Interviewer: The target is a DUF6960 family protein from Deinococcus, possibly a single domain of it: MEKVRRFGLYPWFEEHGVHLVHSDDLDAWRALGPYGRVFELLGEEGEYLALGYGDQIFWVRPELWRELRDVPFGVGDRVQTQDRIEGIIYEALWHHQHEQAFYLILKQGRRTTKRYSKYDLT

The starting design is a 74-residue minibinder: QDPNLPYSGWTDEEKFAEVQRLVAAGDLHEAKKVAYVVLFYGDDEDLRARAREVAKQILKAQGLKAPKFKGRAQ

Computed backbone of the complex, before any changes:
């Protein structure tokens, strides 16, 4: 039986404080820009959550974590579109108005810009 | 190489070899990151179990608790 994957938001800006992010991750965290991205919760280590965004993993304090429901995919997942094209998710973003995730995929290793919902992918 | 997917195209074996190299080099923070990649995204059940054990040993060595969420590590 596979584990239940957990996803969420971490709506961080500089004014929340750099102390919320492990110091070894801070440069990568700033470069990513975490606001609006859908992270996977991979685990907890002492005072930190381990958040995944594909192969990028960040240790952050739990204070800003906001868990989401009904998110079936994350960055790094291999998926197929309704027209049977395979791709790899490279961005998972939160659409605040629709209250759902949308995804961008790599097709044949190239970034594409079409926004997919969970209903468009398998 | 997509910046969100530096290990895209790597086999589970290649990723786990990188975990071992990083441990041997003393880069435990990065080793733990790659171990999580193998553990949570990999297909090879043996390598995933080994990555879980490496991550647990690193956490123990750093005085941190093992992961607590419900998942494949259960």
């Amino acid at each position: 039986m596979e584990k239940v994957r957990r996803f969420g938001l971490y709506p961080w800006f500089e004014e929340h404080g750099v102390h919320l992010v492990h110091s070894d991750d801070l440069d990568a965290w700033r470069a990513l820009g975490p606001y609006g991205r859908v992270f996977e919760l991979l685990g907890e280590e002492g005072e930190y959550l381990a958040l995944g965004y594909g192969d990028q993993i960040f240790w952050v304090r739990p204070e800003l974590w906001r868990e989401l429901r009904d998110v079936p995919f994350g960055v790094g997942d291999r998926v197929q579109t309704q027209d049977r094209i395979e791709g790899i998710i490279y961005e998972a973003l939160w659409h605040h108005q629709h209250e759902q995730a949308f995804y961008l995929i790599l097709k044949q290793g190239r970034r594409t810009t079409k926004r997919y919902s969970k209903y468009d992918l398998t | 190489q997509d910046p969100n997917l530096p290990y895209s195209g790597w086999t589970d074996e290649e990723k786990f070899a990188e975990v071992q190299r990083l441990v041997a080099a003393g880069d435990l923070h990065e080793a733990k990151k790659v171990a999580y990649v193998v553990l949570f995204y990999g297909d090879d059940e043996d390598l995933r179990a080994r990555a879980r054990e490496v991550a647990k040993q690193i956490l123990k060595a750093q005085g941190l608790k093992a992961p607590k969420f419900k998942g494949r590590a259960q």

How does it sit?

Designer: Its second helix lies across target strands bearing L42, E45, I57 and W59, with binder H29, K32 and K33 meeting acidic side chains. Its N-terminal loop runs past target D55 and Y90, and its C-terminal tail touches target L42 and G43. All structures and binding outcomes here are computed estimates, with nothing measured.

Interviewer: What happens with Y7V/Y41F, in the N-terminal loop and second helix?

Designer: Predicted affinity decreases. In the parent, Y7 rests against target D55 and bonds to it through the backbone, while Y41 hydrogen-bonds to the backbone of target G54. Phenylalanine lacks the hydroxyl for that bond, but the variant cannot be placed reliably, so the cause is uncertain.

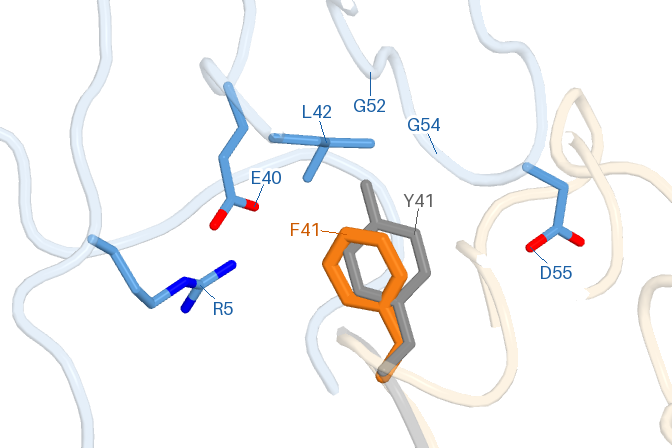
Y41F overlaid on the parent's pose near target G54 and D55, with the old side chain gray, the new one orange and target residues blue. Here and below, any dashes link polar atoms that lie close in one sampled model; the text goes by what most predictions agree on, which may be fewer bonds.

Interviewer: And Y41R/G71Y, which also changes the tail?

Designer: It gives a large predicted gain and becomes the parent. R41 trades the bond to target G54 for a salt bridge with E40, a hydrogen bond to the V75 backbone and contact with G76, though it approaches the positive target R5. Y71, like the glycine before it, only grazes the target. Arginine's reach and charge may suit this patch, but the pair shares the credit.

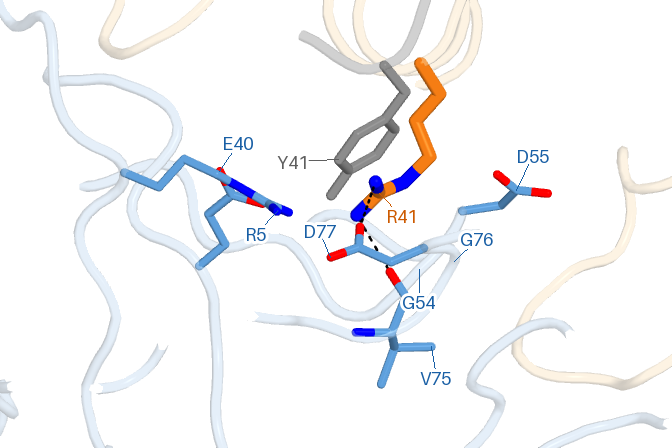
Y41R with target R5, E40, V75 and G76.

Interviewer: What about K32V, in the second helix?

Designer: The calculation disfavors it. Valine still touches target W59 but gives up lysine's salt bridge with E45, suggesting that the charge matters as well as the packing.

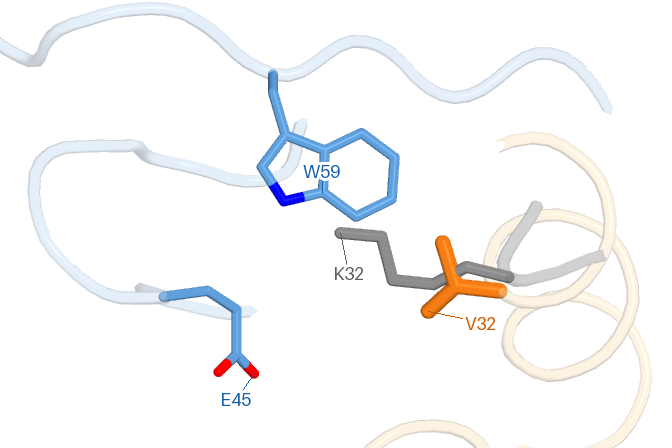
K32V beside target E45 and W59.

Interviewer: And H29T, a turn earlier?

Designer: Predicted binding is reduced. Histidine nestles among target H22, D24, D25 and W59 and hydrogen-bonds to D25, while the smaller threonine holds no lasting contact. The binder moves, and although K32 finds target D24, the salt bridges from K32 to target E45 and K33 to target D25 break. H29 seems to anchor this end of the helix.

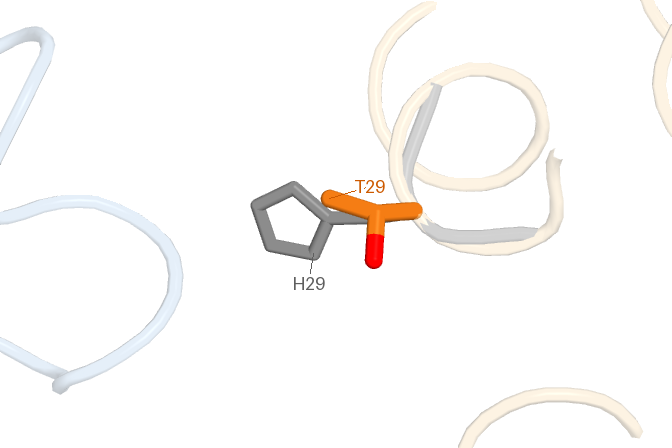
H29T, with the parent overlaid on the new pose and no target residue near enough to draw.

Interviewer: How does K32Y fare?

Designer: It brings a large predicted loss. The bridge to target E45 disappears, and tyrosine only brushes D24 and W59. As the binder repositions, H29 leaves target W59 and K33 leaves target I57. Like valine, tyrosine lacks the positive charge, and its bulk may add to the disruption.

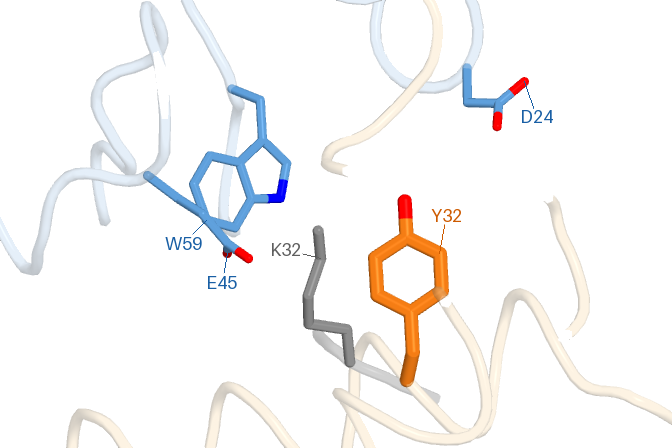
K32Y with target D24, E45 and W59.

Interviewer: What does P3D/H29D do?

Designer: Predicted affinity decreases sharply. Position 3 is peripheral either way, but D29 loses all of histidine's contacts, and the binder shifts, breaking the same salt bridges as with H29T. Target D24 and D25 probably repel an aspartate, though P3D may also contribute.

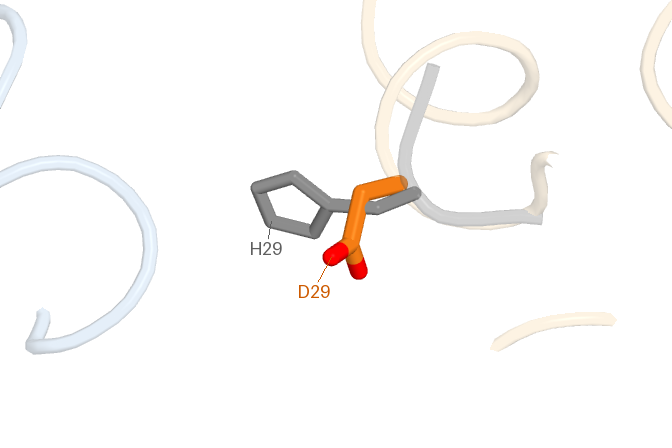
H29D, with the parent superimposed on the new pose and no target residue within drawing range.

Interviewer: And Q74F, at the C-terminus?

Designer: Predicted binding is essentially unchanged, so the parent stays. Neither side chain settles against the target, and the ring apparently finds nothing to bury against.

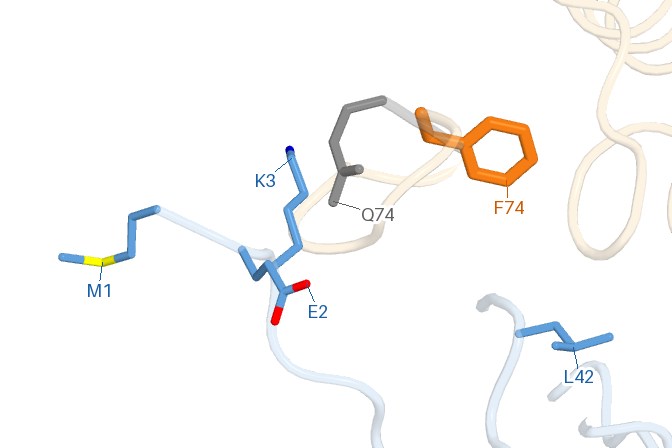
Q74F with target M1, E2, K3 and L42.

Interviewer: What about N4L/Y71L, one mutation in each terminal loop?

Designer: That variant underperforms in silico. L4 keeps the contact with target Y53 and the backbone bond to D55, but loses asparagine's hydrogen bonds to Q56 and the Y90 backbone. Position 71 remains marginal. The missing amide is the likelier cause, though it is not isolated.

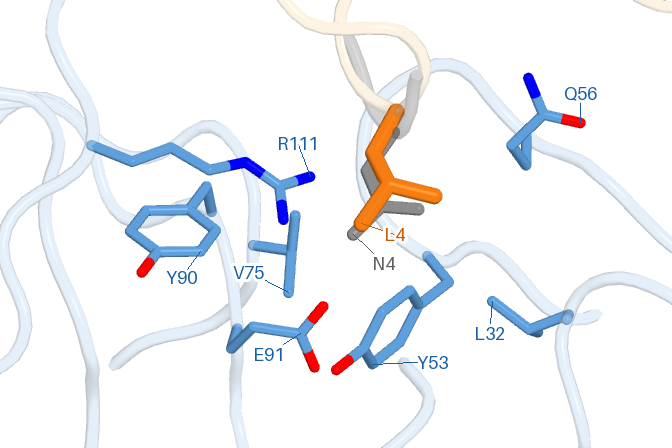
N4L among target Y53, Q56 and Y90.

Interviewer: And K70F/Y71L, side by side in the tail?

Designer: The calculation finds little difference, and neither mutation is kept. K70 skims target E2, R6 and L42, whereas F70 skims only L42, and L71 loses tyrosine's faint contacts. The tail is loosely engaged in both designs.

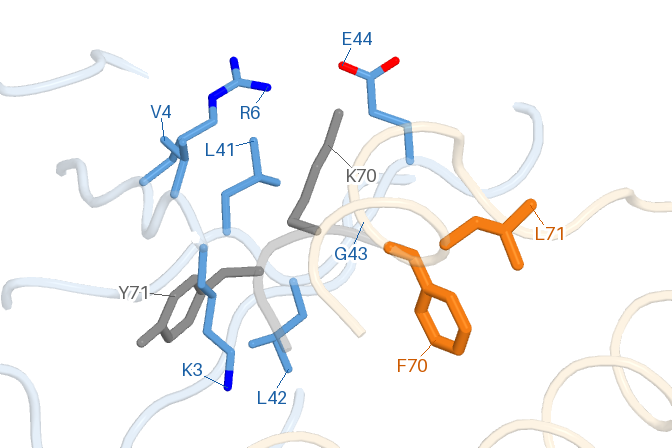
K70F/Y71L near target K3, R6 and L42.

Interviewer: How about D2E/P6R, near the N-terminus?

Designer: Predicted binding is greatly reduced. E2 keeps the salt bridge to target R111 but loses aspartate's contact with L106. R6 makes a backbone hydrogen bond to target D55 in place of proline's packing. The binder shifts, and N4 loses its bond to target Q56. Perhaps the longer side chains or looser backbone unsettle the loop.

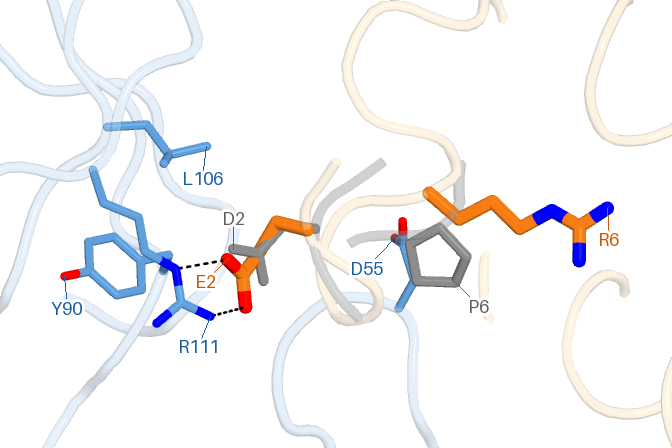
D2E/P6R with target D55, L106 and R111.

Interviewer: And D2A/L5F, in the same loop?

Designer: It is strongly disfavored by the calculation. Alanine cannot replace the D2 salt bridge to target R111, and phenylalanine may be too large for the place L5 fills against target G54 and Y90. Both ideas are tentative, because no dependable binding arrangement emerges.

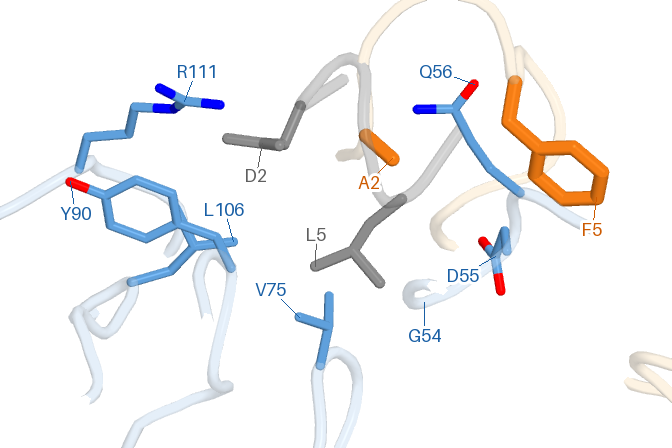
D2A/L5F overlaid on the parent's pose, near target G54, Y90 and R111.

Interviewer: What follows from L5R/F40I, in that loop and the second helix?

Designer: A large predicted loss. The arginine leaves leucine's site at target G54 and Y90 for L106, which binder D2 no longer touches. I40 still meets target L42, as phenylalanine does. Vacating the leucine site looks costly, although the smaller side chain at 40 could matter too.

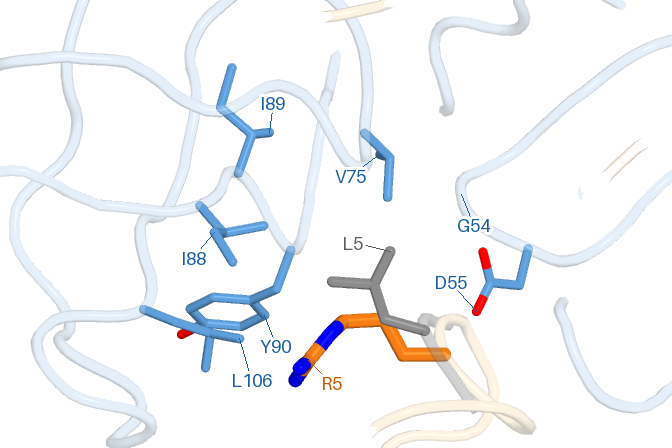
L5R with target G54, Y90 and L106.

Interviewer: What about K65P/K70F, both in the tail?

Designer: Predicted affinity increases, and this becomes the parent. P65 touches target G46, where lysine has no stable partner. F70 replaces lysine's glancing contacts by lying along target L41, L42, G43 and E44, with a backbone hydrogen bond to L42. K70F does not settle this way when paired with Y71L, so context seems important. Proline may stiffen the tail into a suitable shape.

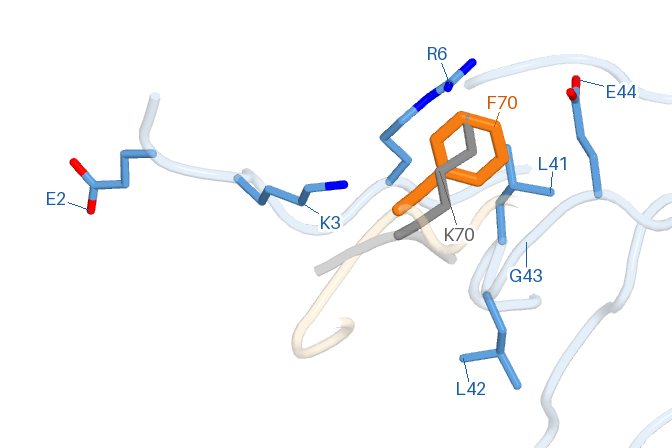
K70F alongside target L41, L42, G43 and E44.

Interviewer: And Y71E on that parent?

Designer: Predicted affinity holds about level, so it is not adopted. Tyrosine now leans on target R5, while glutamate only grazes K3. Binder R72 takes up contact with target R5, which may compensate.

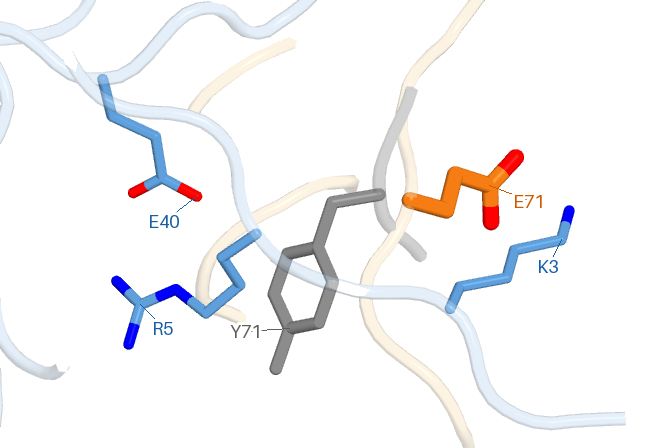
Y71E near target K3, R5 and E40.

Interviewer: How does V37Y do, in the second helix?

Designer: It gives a predicted loss. Valine touches only target D55, whereas tyrosine lies against D55, Q56 and I57 and hydrogen-bonds to their backbones. Those additions do not explain the result. Binder F70 loses its packing against target L42, so the larger residue may disturb the fit elsewhere.

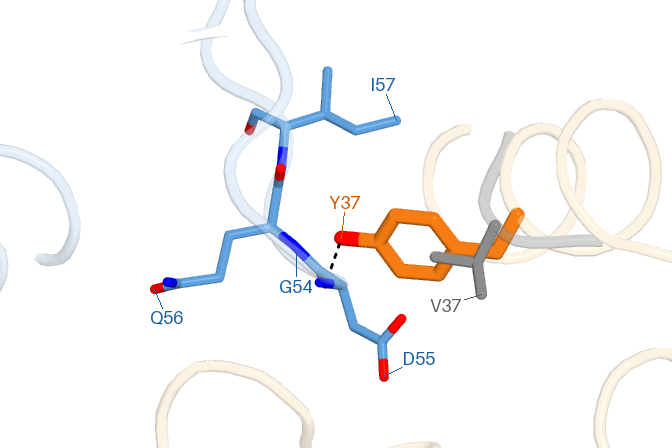
V37Y beside target D55, Q56 and I57.

Interviewer: And Y71G, restoring the starting residue?

Designer: It outperforms the parent in silico and replaces it. The ring's contact with target R5 gives way to a backbone hydrogen bond with V4. Binder R41 also escapes the like charge of target R5, while losing a salt bridge it has in the parent with D77. With F70 seated, glycine's flexibility may let the tail pair with the target backbone.

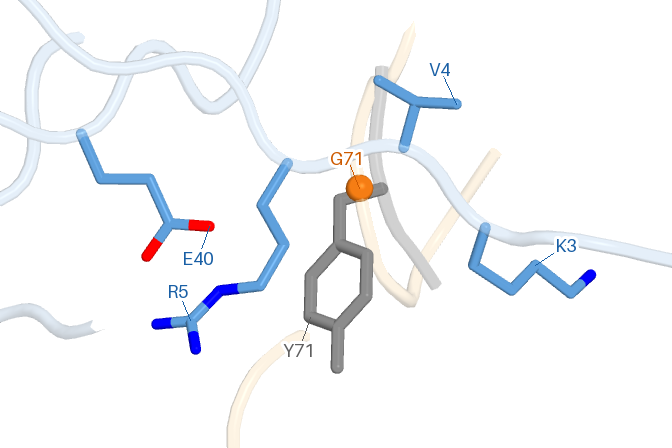
Y71G with target K3, V4 and R5.

Interviewer: What about N4Q/P6H, in the N-terminal loop?

Designer: Predicted binding stays about the same, and the parent stands. Q4 keeps target Y53 and the bonds to the D55 and Y90 backbones, swaps Q56 for a hydrogen bond to E91, and reaches V75. H6 exchanges proline's packing against target D55 for a backbone bond. Gains and losses elsewhere may cancel. Unlike leucine, glutamine retains an amide, which could explain its tolerance.

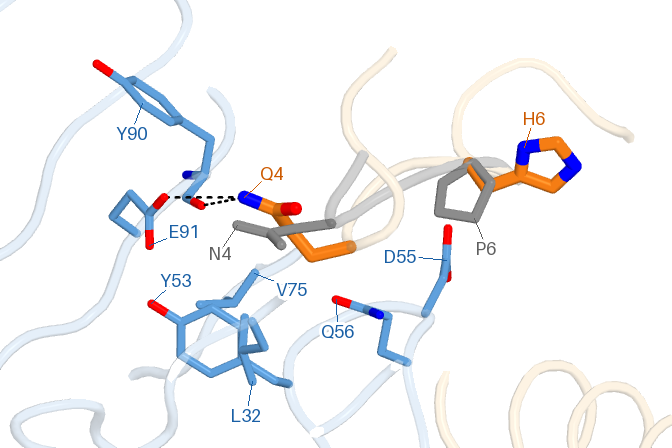
N4Q/P6H among target Y53, D55, Y90 and E91.

Interviewer: Which design is best overall?

Designer: The one carrying Y41R/K65P/K70F, with glycine back at 71: QDPNLPYSGWTDEEKFAEVQRLVAAGDLHEAKKVAYVVLFRGDDEDLRARAREVAKQILKAQGLPAPKFFGRAQ

It shows a large predicted gain over the start, with a confidently modelled interface. R41 now lies against target G54 and G76 and forms a salt bridge with D55, while K68, F70 and G71 bond backbone to backbone with target E44, L42 and V4, respectively.

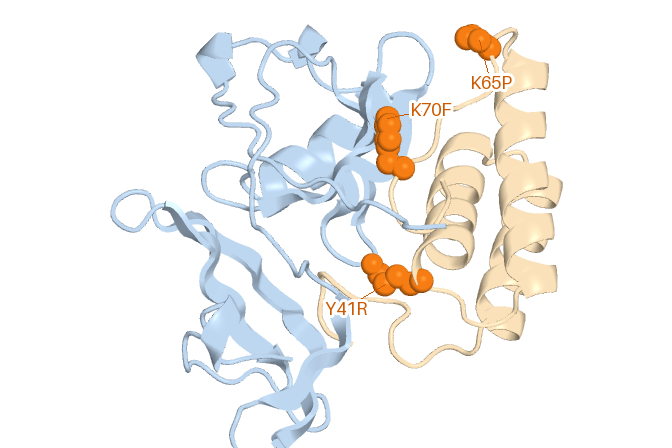
The final complex, with the target pale blue, the binder pale orange and side chains that differ from the start as orange spheres.

Interviewer: So what does this target want from a binder?

Designer: On the helix, the predictions favor histidine at 29 beside target D24 and D25, lysine at 32 for target E45, a compact valine at 37, and arginine at 41, whose acidic partner varies between models. Binder K33, Y36 and F40 also carry the interface, meeting target D25, I57 and L42, though none is varied alone.

In the N-terminal loop, they favor aspartate at 2 for target R111, an amide at 4 and leucine at 5 against target Y90, all inferred from paired mutations. In the tail, they favor P65 together with F70, then a glycine at 71 that bonds through its backbone.

They disfavor threonine or aspartate at 29, losing the charge at 32, and bulky or charged replacements at 5. Extra contacts alone are an unreliable guide, since tyrosine at 37 adds them and still lowers predicted affinity.